Engineer: The target is the phosphocarrier protein HPr from Burkholderiaceae: MATVVYFEVGAVWSQSGAYAARDALVETARRFDSDILLIANGRRGNAKDGMAISSLQVRRGTSAQVLASGPDEEAALRALLPLLQEG

The starting antibody Fv is: VH: QVQLQESGPGLVKPSQTLSLTCSFSGFSLSTSDYEVGWIRQPSGKGLEWLAHITWVDYKNYNPSLKSRLTISKDTSKNQVSLKITSVTAADTAVYFCARALGNSAAFASWGQGTLVTVSS VL: DIQMTQSTSSLSASVGDRVTITCRASQSIDDNVNWYQQKPGKAVKLLIYWSSNLQSGVPSRFSGSGSGTDYTLTISSLQQEDFATYFCQQESNMLSTFGQGTKLEIK

Predicted structure:
């Protein structure tokens, strides 16, 4: 059973820093053994795949969910949420 | 190339549990980025979404049926299963499994369906 | 829960006609609306996803449009093989609902 967190996407995701934020998110997600899914704008994206994250088209204030399932799922969410909400 | 095949009991008595299995070819549950759903259609009626399961084992159910439904996957058998408890005549339908596109709930590949009749 | 309503349950048309099938959401939704074709003895076929994107292998006479609460499927020049039942479907908050279906019959 996956752990689900609801959040709003931070301001950096609507700015020139969005590519760096995406890359930091993906790099961080890849450090965890858990499977990690990001849901936004009716789309699904593997958080370990930069192209999939870009396809979500998130902006500041987008309502989103992040789901993690695996042995380190709580740690993964704790590390990822600040990056998703940055700005 | 992706093909889905439903398997079910054909006939189930009222109050029993209905068990359905979806088997895949051209697609493996050991990969990431999949979503599989179950949809049913009573004779002469429309389509009713029942449940889905994703590759992170995230599951959602039709709210009106949630207490009776269980969806699960078996990666080693390349199968997704649905159970419906306490069946009545209202559960008589053709049952479909379907695979969604990678980033949406659009069901791009459907099985042929399996008829389940609930009768004494 | 969001309902999708196809107000027309049955529609008669002739080959060559332009046909429009409508679907209305009970509240404003994102454009995550999909359209399906069902024929007896055939697997259900996805036609349109995300309201307006044509699925691979689907003839270009099919198109979709809409926003908010009102969504349409259009067949620009009806062919013999298009007589079938058409369903809309939306997904919001990971929960899907289908419309009741519109049966398109030859006249």
């Amino acid at each position: 059973m996956a752990t689900v967190v609801y959040f709003e996407v931070g301001a950096v995701w609507s700015q020139s820093g969005a590519y760096a934020a995406r890359d930091a998110l993906v790099e961080t997600a890849r450090r965890f053994d858990s499977d990690i899914l990001l849901i936004a704008n009716g789309r699904r994206g593997n958080a370990k795949d930069g192209m999939a994250i870009s396809s979500l088209q998130v902006r500041r204030g987008t309502s989103a969910q992040v789901l993690a399932s695996g042995p380190d799922e709580e740690a993964a969410l704790r590390a990822l949420l600040p990056l998703l909400q940055e700005g | 190339q992706v093909q889905l095949q439903e398997s079910g009991p054909g006939l189930v008595k009222p109050s029993q549990t209905l068990s359905l299995t979806c088997s895949f070819s051209g697609f493996s549950l050991s990969t990431s980025d999949y979503e599989v759903g179950w949809i049913r259609q009573p004779s002469g009626k429309g389509l009713e979404w029942l449940a889905h399961i994703t590759w992170v084992d995230y599951k959602n159910y039709n709210p009106s049926l949630k207490s009776r439904l269980t969806i699960s996957k078996d990666t080693s058998k390349n199968q997704v299963s649905l159970k419906i408890t306490s069946v009545t005549a209202a559960d008589t339908a053709v049952y479909f499994c379907a695979r969604a596109l990678g980033n949406s709930a659009a069901f791009a590949s459907w099985g042929q369906g399996t008829l389940v009749t609930v009768s004494s | 829960d969001i309902q999708m309503t196809q107000s027309t349950s049955s529609l008669s048309a002739s080959v060559g006609d332009r046909v429009t099938i409508t679907c209305r959401a009970s509240q404003s939704i994102d454009d995550n609306v999909n359209w399906y074709q069902q024929k007896p003895g055939k697997a259900v076929k996805l036609l349109i996803y995300w309201s307006s994107n044509l699925q691979s292998g689907v003839p270009s006479r099919f198109s979709g449009s809409g926003s908010g609460t009102d969504y349409t499927l259009t067949i620009s020049s009806l062919q013999q093989e298009d007589f079938a039942t058409y369903f809309c479907q939306q997904e919001s908050n990971m929960l899907s609902t289908f419309g009741q279906g519109t049966k398109l019959e030859i006249k």

Where do they meet?

Analyst: Mainly on the target's strands. With each chain numbered sequentially, heavy-chain W55, V56 and Y58 cover a patch around target L37, I39 and L67, while heavy-chain E35 and light-chain E91 form salt bridges with target R44. Everything said here about structures and binding comes from computational prediction, not measurement.

Engineer: What does heavy-chain K59E + light-chain E91D do? K59 has no stable contact, and E91 pairs with target R44.

Analyst: It is predicted to be helpful and becomes the parent sequence. D91 keeps the salt bridge, and E59 grazes target M1. Heavy-chain V56 gains target L67, and heavy-chain N103 rests against target R44 and hydrogen-bonds to S55. The fit may be closer, though neither change can be credited alone.

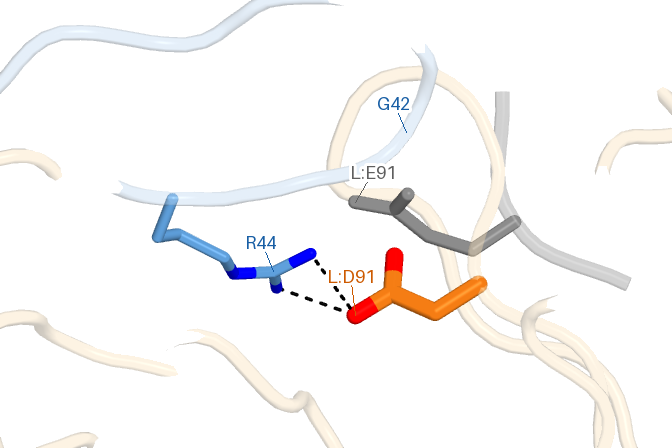
Light-chain E91D beside target G42 and R44, with the old side chain gray, the new one orange and target residues blue. The close-ups each come from a single predicted structure, whose polar contacts are dashed; the text counts only contacts that most of the models share.

Engineer: And heavy-chain H52D + light-chain D30T? H52 brushes target R44, and D30 lies against target N41.

Analyst: The predicted effect is negative. T30 keeps its contact, but D52 has none that lasts. Light-chain D91 loses its salt bridge and heavy-chain N103 its added contacts, so another acid may disturb the arrangement around target R44.

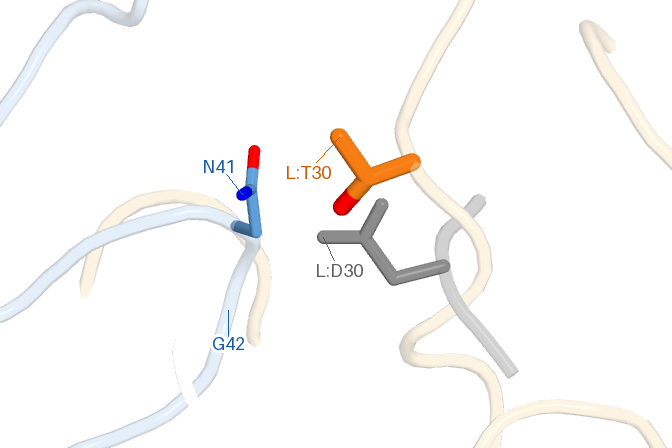
Light-chain D30T beside target N41 and G42.

Engineer: What about heavy-chain N103W + light-chain D91E? Both old residues hold target R44, and N103 also bonds to target S55.

Analyst: It is predicted to weaken binding greatly, and no reliable binding arrangement emerges. Since the starting design accommodates E91, the bulky tryptophan is the likelier cause.

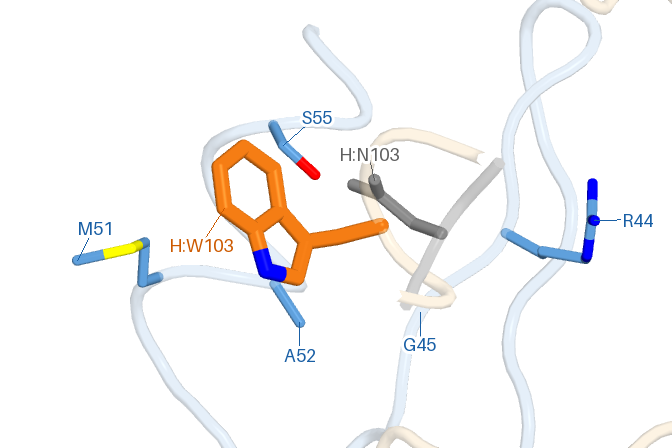
Heavy-chain N103W among target R44, G45, M51, A52 and S55.

Engineer: Heavy-chain W55 covers target D35, I36, L37 and N46. How does W55N fare?

Analyst: This change alone is predicted to be very harmful, leaving the antibody's placement uncertain. A small amide probably cannot replace the broad ring lying across the strands.

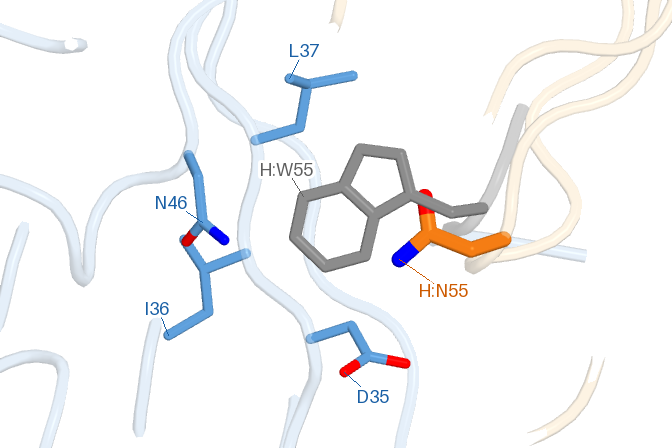
Heavy-chain W55N, overlaid on the parent's pose, with target D35, I36, L37 and N46.

Engineer: And heavy-chain D57I, where the aspartate lightly touches target M1, A2 and S69?

Analyst: It is predicted to weaken binding. Isoleucine skims the same residues, so the contacts do not explain the loss.

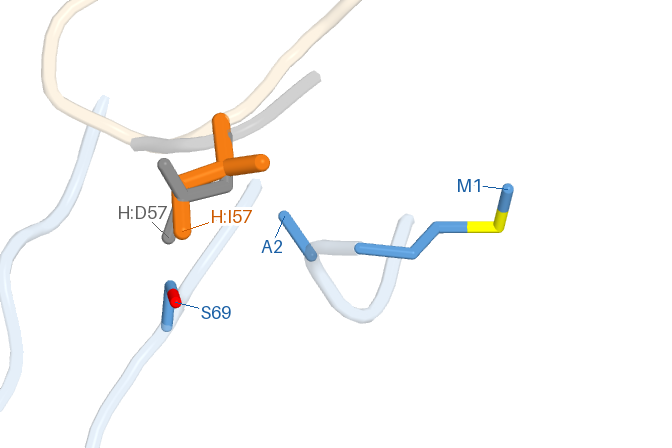
Heavy-chain D57I near target M1, A2 and S69.

Engineer: Heavy-chain Y58 sits against target V4 and L67 in the parent sequence. What happens with Y58V?

Analyst: The predicted effect is negative. Valine only grazes target A2 and L67, and heavy-chain V56 loses L67. It probably lacks the reach this hydrophobic patch requires.

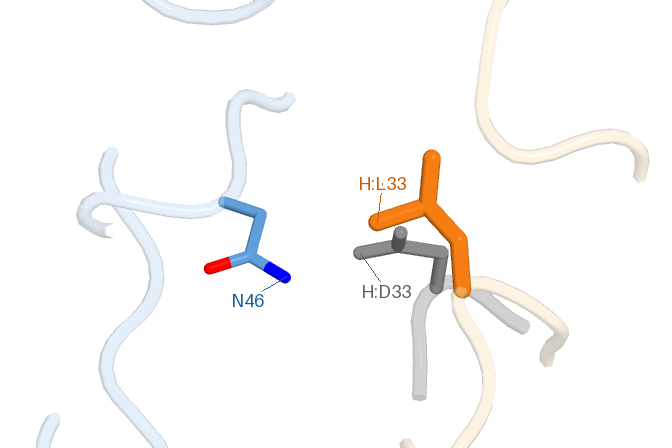
Heavy-chain Y58V with target A2, V4, Y6, Q65 and L67.

Engineer: Take heavy-chain D33L + light-chain D91Q. D33 touches and hydrogen-bonds to target N46, near the like-charged D49, while D91 pairs with target R44.

Analyst: The pair is predicted to be very harmful and gives no dependable complex. Leucine's side chain cannot hydrogen-bond and glutamine cannot form a salt bridge; either loss could matter.

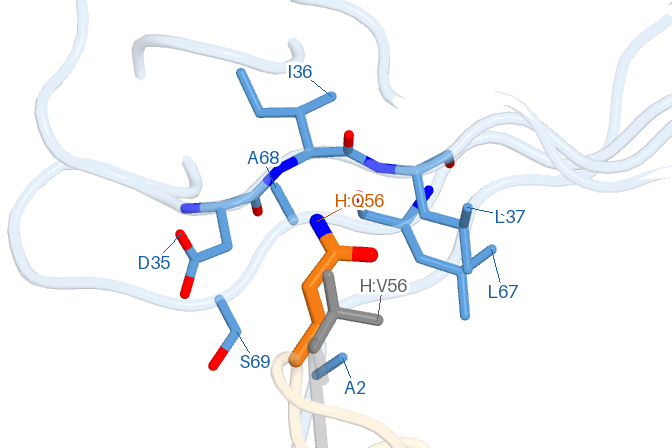
Heavy-chain D33L, overlaid on the parent's pose, beside target N46.

Engineer: What of heavy-chain V56Q + light-chain D91S? V56 contacts target D35, L37 and L67, and D91 has its salt bridge.

Analyst: The predicted effect is strongly negative, with no trustworthy placement. A polar group on the hydrophobic patch and a missing charge beside target R44 may both contribute.

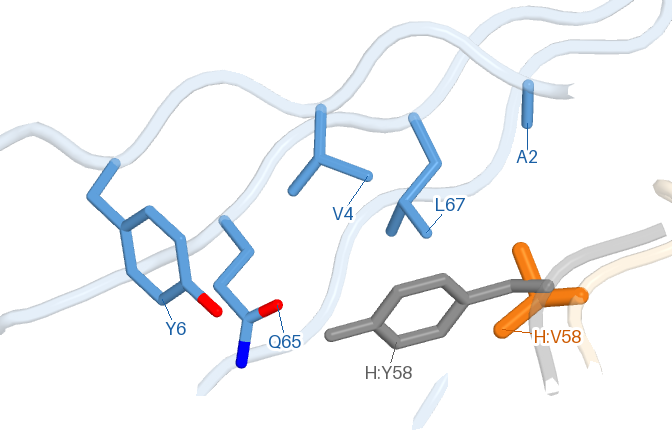
Heavy-chain V56Q, overlaid on the parent's pose, with target residues including D35, L37 and L67.

Engineer: How does heavy-chain D33Y do alone, replacing the aspartate bonded to target N46?

Analyst: It is predicted to weaken binding sharply, and the new contacts are unresolved. A short polar group seems to suit this spot, despite the nearby charge of target D49.

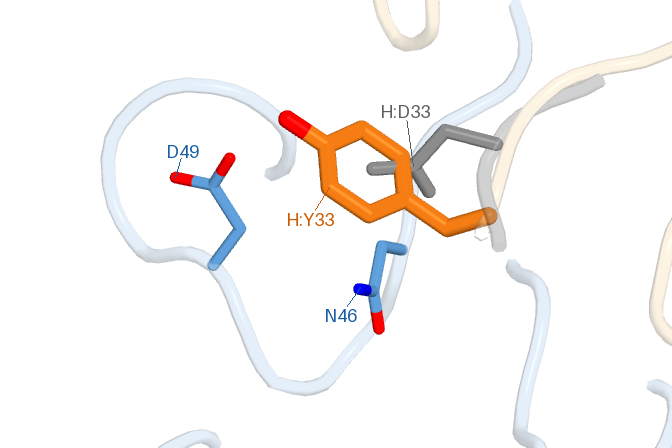
Heavy-chain D33Y near target N46 and D49.

Engineer: And heavy-chain D33S + light-chain N32I? The old residues hydrogen-bond to target N46 and the backbone of target G42, respectively.

Analyst: This variant is predicted to be very harmful, with no clear docking. Small size alone may not suffice at heavy-chain 33, but isoleucine also removes a hydrogen-bonding side chain, so the causes are entangled.

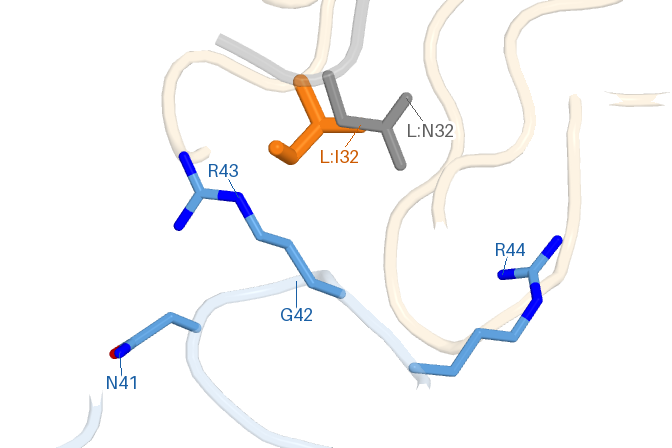
Light-chain N32I with target N41, G42, R43 and R44.

Engineer: Consider light-chain D30N + L95P. D30 touches target N41, while L95 has no persistent contact.

Analyst: A large negative effect is predicted, and the complex is poorly defined. Proline might reshape the loop carrying light-chain D91 and M94, though D30N could also contribute.

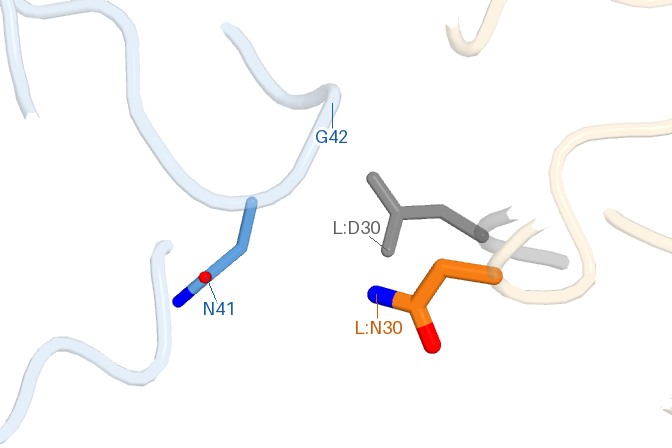
Light-chain D30N, overlaid on the parent's pose, near target N41 and G42.

Engineer: What about heavy-chain V56Y + E59D? V56 rests on target D35, L37 and L67, and E59 just reaches target M1.

Analyst: Together they are predicted to weaken binding greatly, leaving no reliable structure. Tyrosine may crowd a space suited to valine, though neither replacement of V56 appears alone.

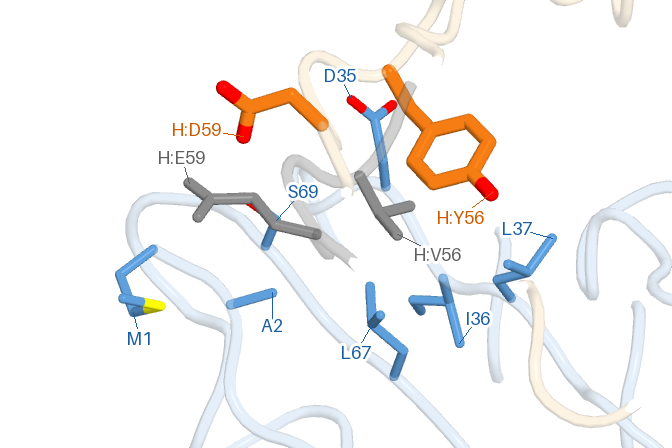
Heavy-chain V56Y + E59D with target residues including M1, D35, L37 and L67.

Engineer: And heavy-chain A105G + light-chain V33L? A105 brushes target R44, and V33 has no stable target contact.

Analyst: The predicted effect is positive, making this the parent sequence. Contacts at both positions stay the same. Light-chain N32 moves its hydrogen bond from the backbone of target G42 to that of N41, while light-chain D30 loses its packing against target N41, as heavy-chain N103 does against target R44. The loops may settle differently, but the contacts do not clearly explain the gain.

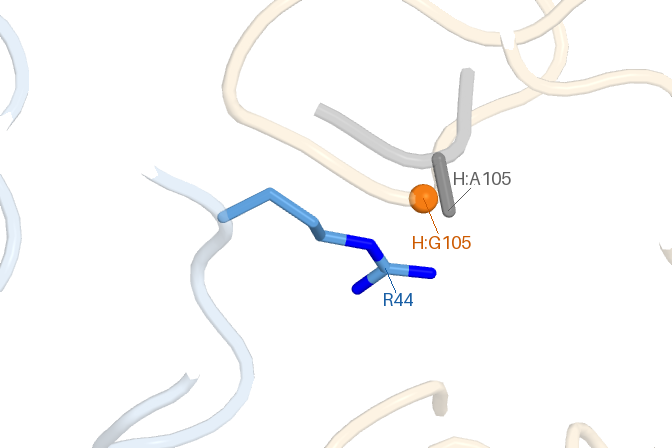
Heavy-chain A105G beside target R44.

Engineer: Heavy-chain T54 grazes target L37. What does T54L do?

Analyst: It is predicted to strengthen binding and is carried forward. Leucine lightly touches target L37 and R44. Heavy-chain D57 gains a hydrogen bond to target S69, while heavy-chain W55 loses target I36. The benefit may come from repositioning this loop.

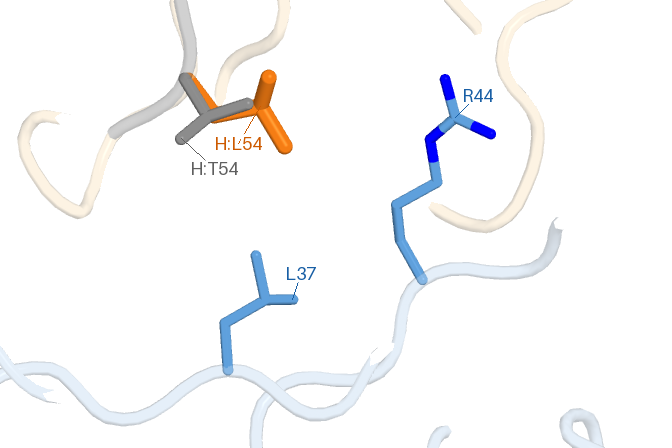
Heavy-chain T54L with target L37 and R44.

Engineer: How about light-chain N32D + M94D? N32 bonds to the backbone of target N41, and M94 lies against target I39 and R44.

Analyst: The variant is predicted to be very harmful. D32 touches target G42 and forms a salt bridge with R43, and D94 hydrogen-bonds to target Q65. However, heavy-chain D33 and D57 lose their hydrogen bonds to target N46 and S69, and heavy-chain W55 loses target L37. The new polar contacts may pull the antibody out of position.

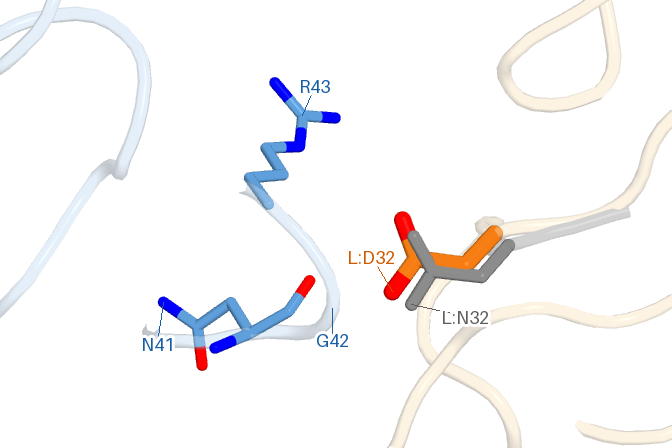
Light-chain N32D with target N41, G42 and R43.

Engineer: Which design comes out best overall?

Analyst: The one with heavy-chain T54L + K59E + A105G and light-chain V33L + E91D, together predicted to strengthen binding greatly over the start: VH: QVQLQESGPGLVKPSQTLSLTCSFSGFSLSTSDYEVGWIRQPSGKGLEWLAHILWVDYENYNPSLKSRLTISKDTSKNQVSLKITSVTAADTAVYFCARALGNSGAFASWGQGTLVTVSS VL: DIQMTQSTSSLSASVGDRVTITCRASQSIDDNLNWYQQKPGKAVKLLIYWSSNLQSGVPSRFSGSGSGTDYTLTISSLQQEDFATYFCQQDSNMLSTFGQGTKLEIK

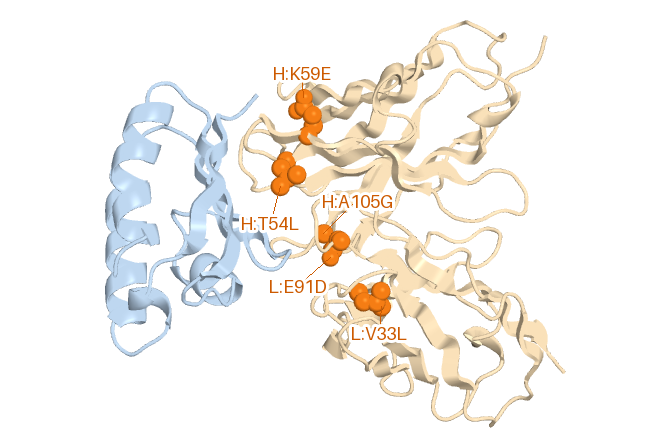
The final complex, with the target pale blue, the binder pale orange and side chains that differ from the start as orange spheres.

Engineer: So what does this target want from a binder?

Analyst: The predictions favor aromatic rings at heavy-chain 55 and 58 and a compact hydrophobic residue at 56, covering target L37, I39 and L67. Target R44 takes a salt bridge from heavy-chain E35, a backbone hydrogen bond from heavy-chain N103 and packing from light-chain M94. Short polar side chains suit the edges: heavy-chain D33 at target N46, heavy-chain D57 at target S69 and light-chain N32 at target N41. Leucine is favored at heavy-chain 54, as is aspartate at light-chain 91, though the latter rests only on paired changes.

They disfavor shrinking the aromatics, replacing those edge aspartates with hydrophobic or bulky residues, and trading existing packing for new charges.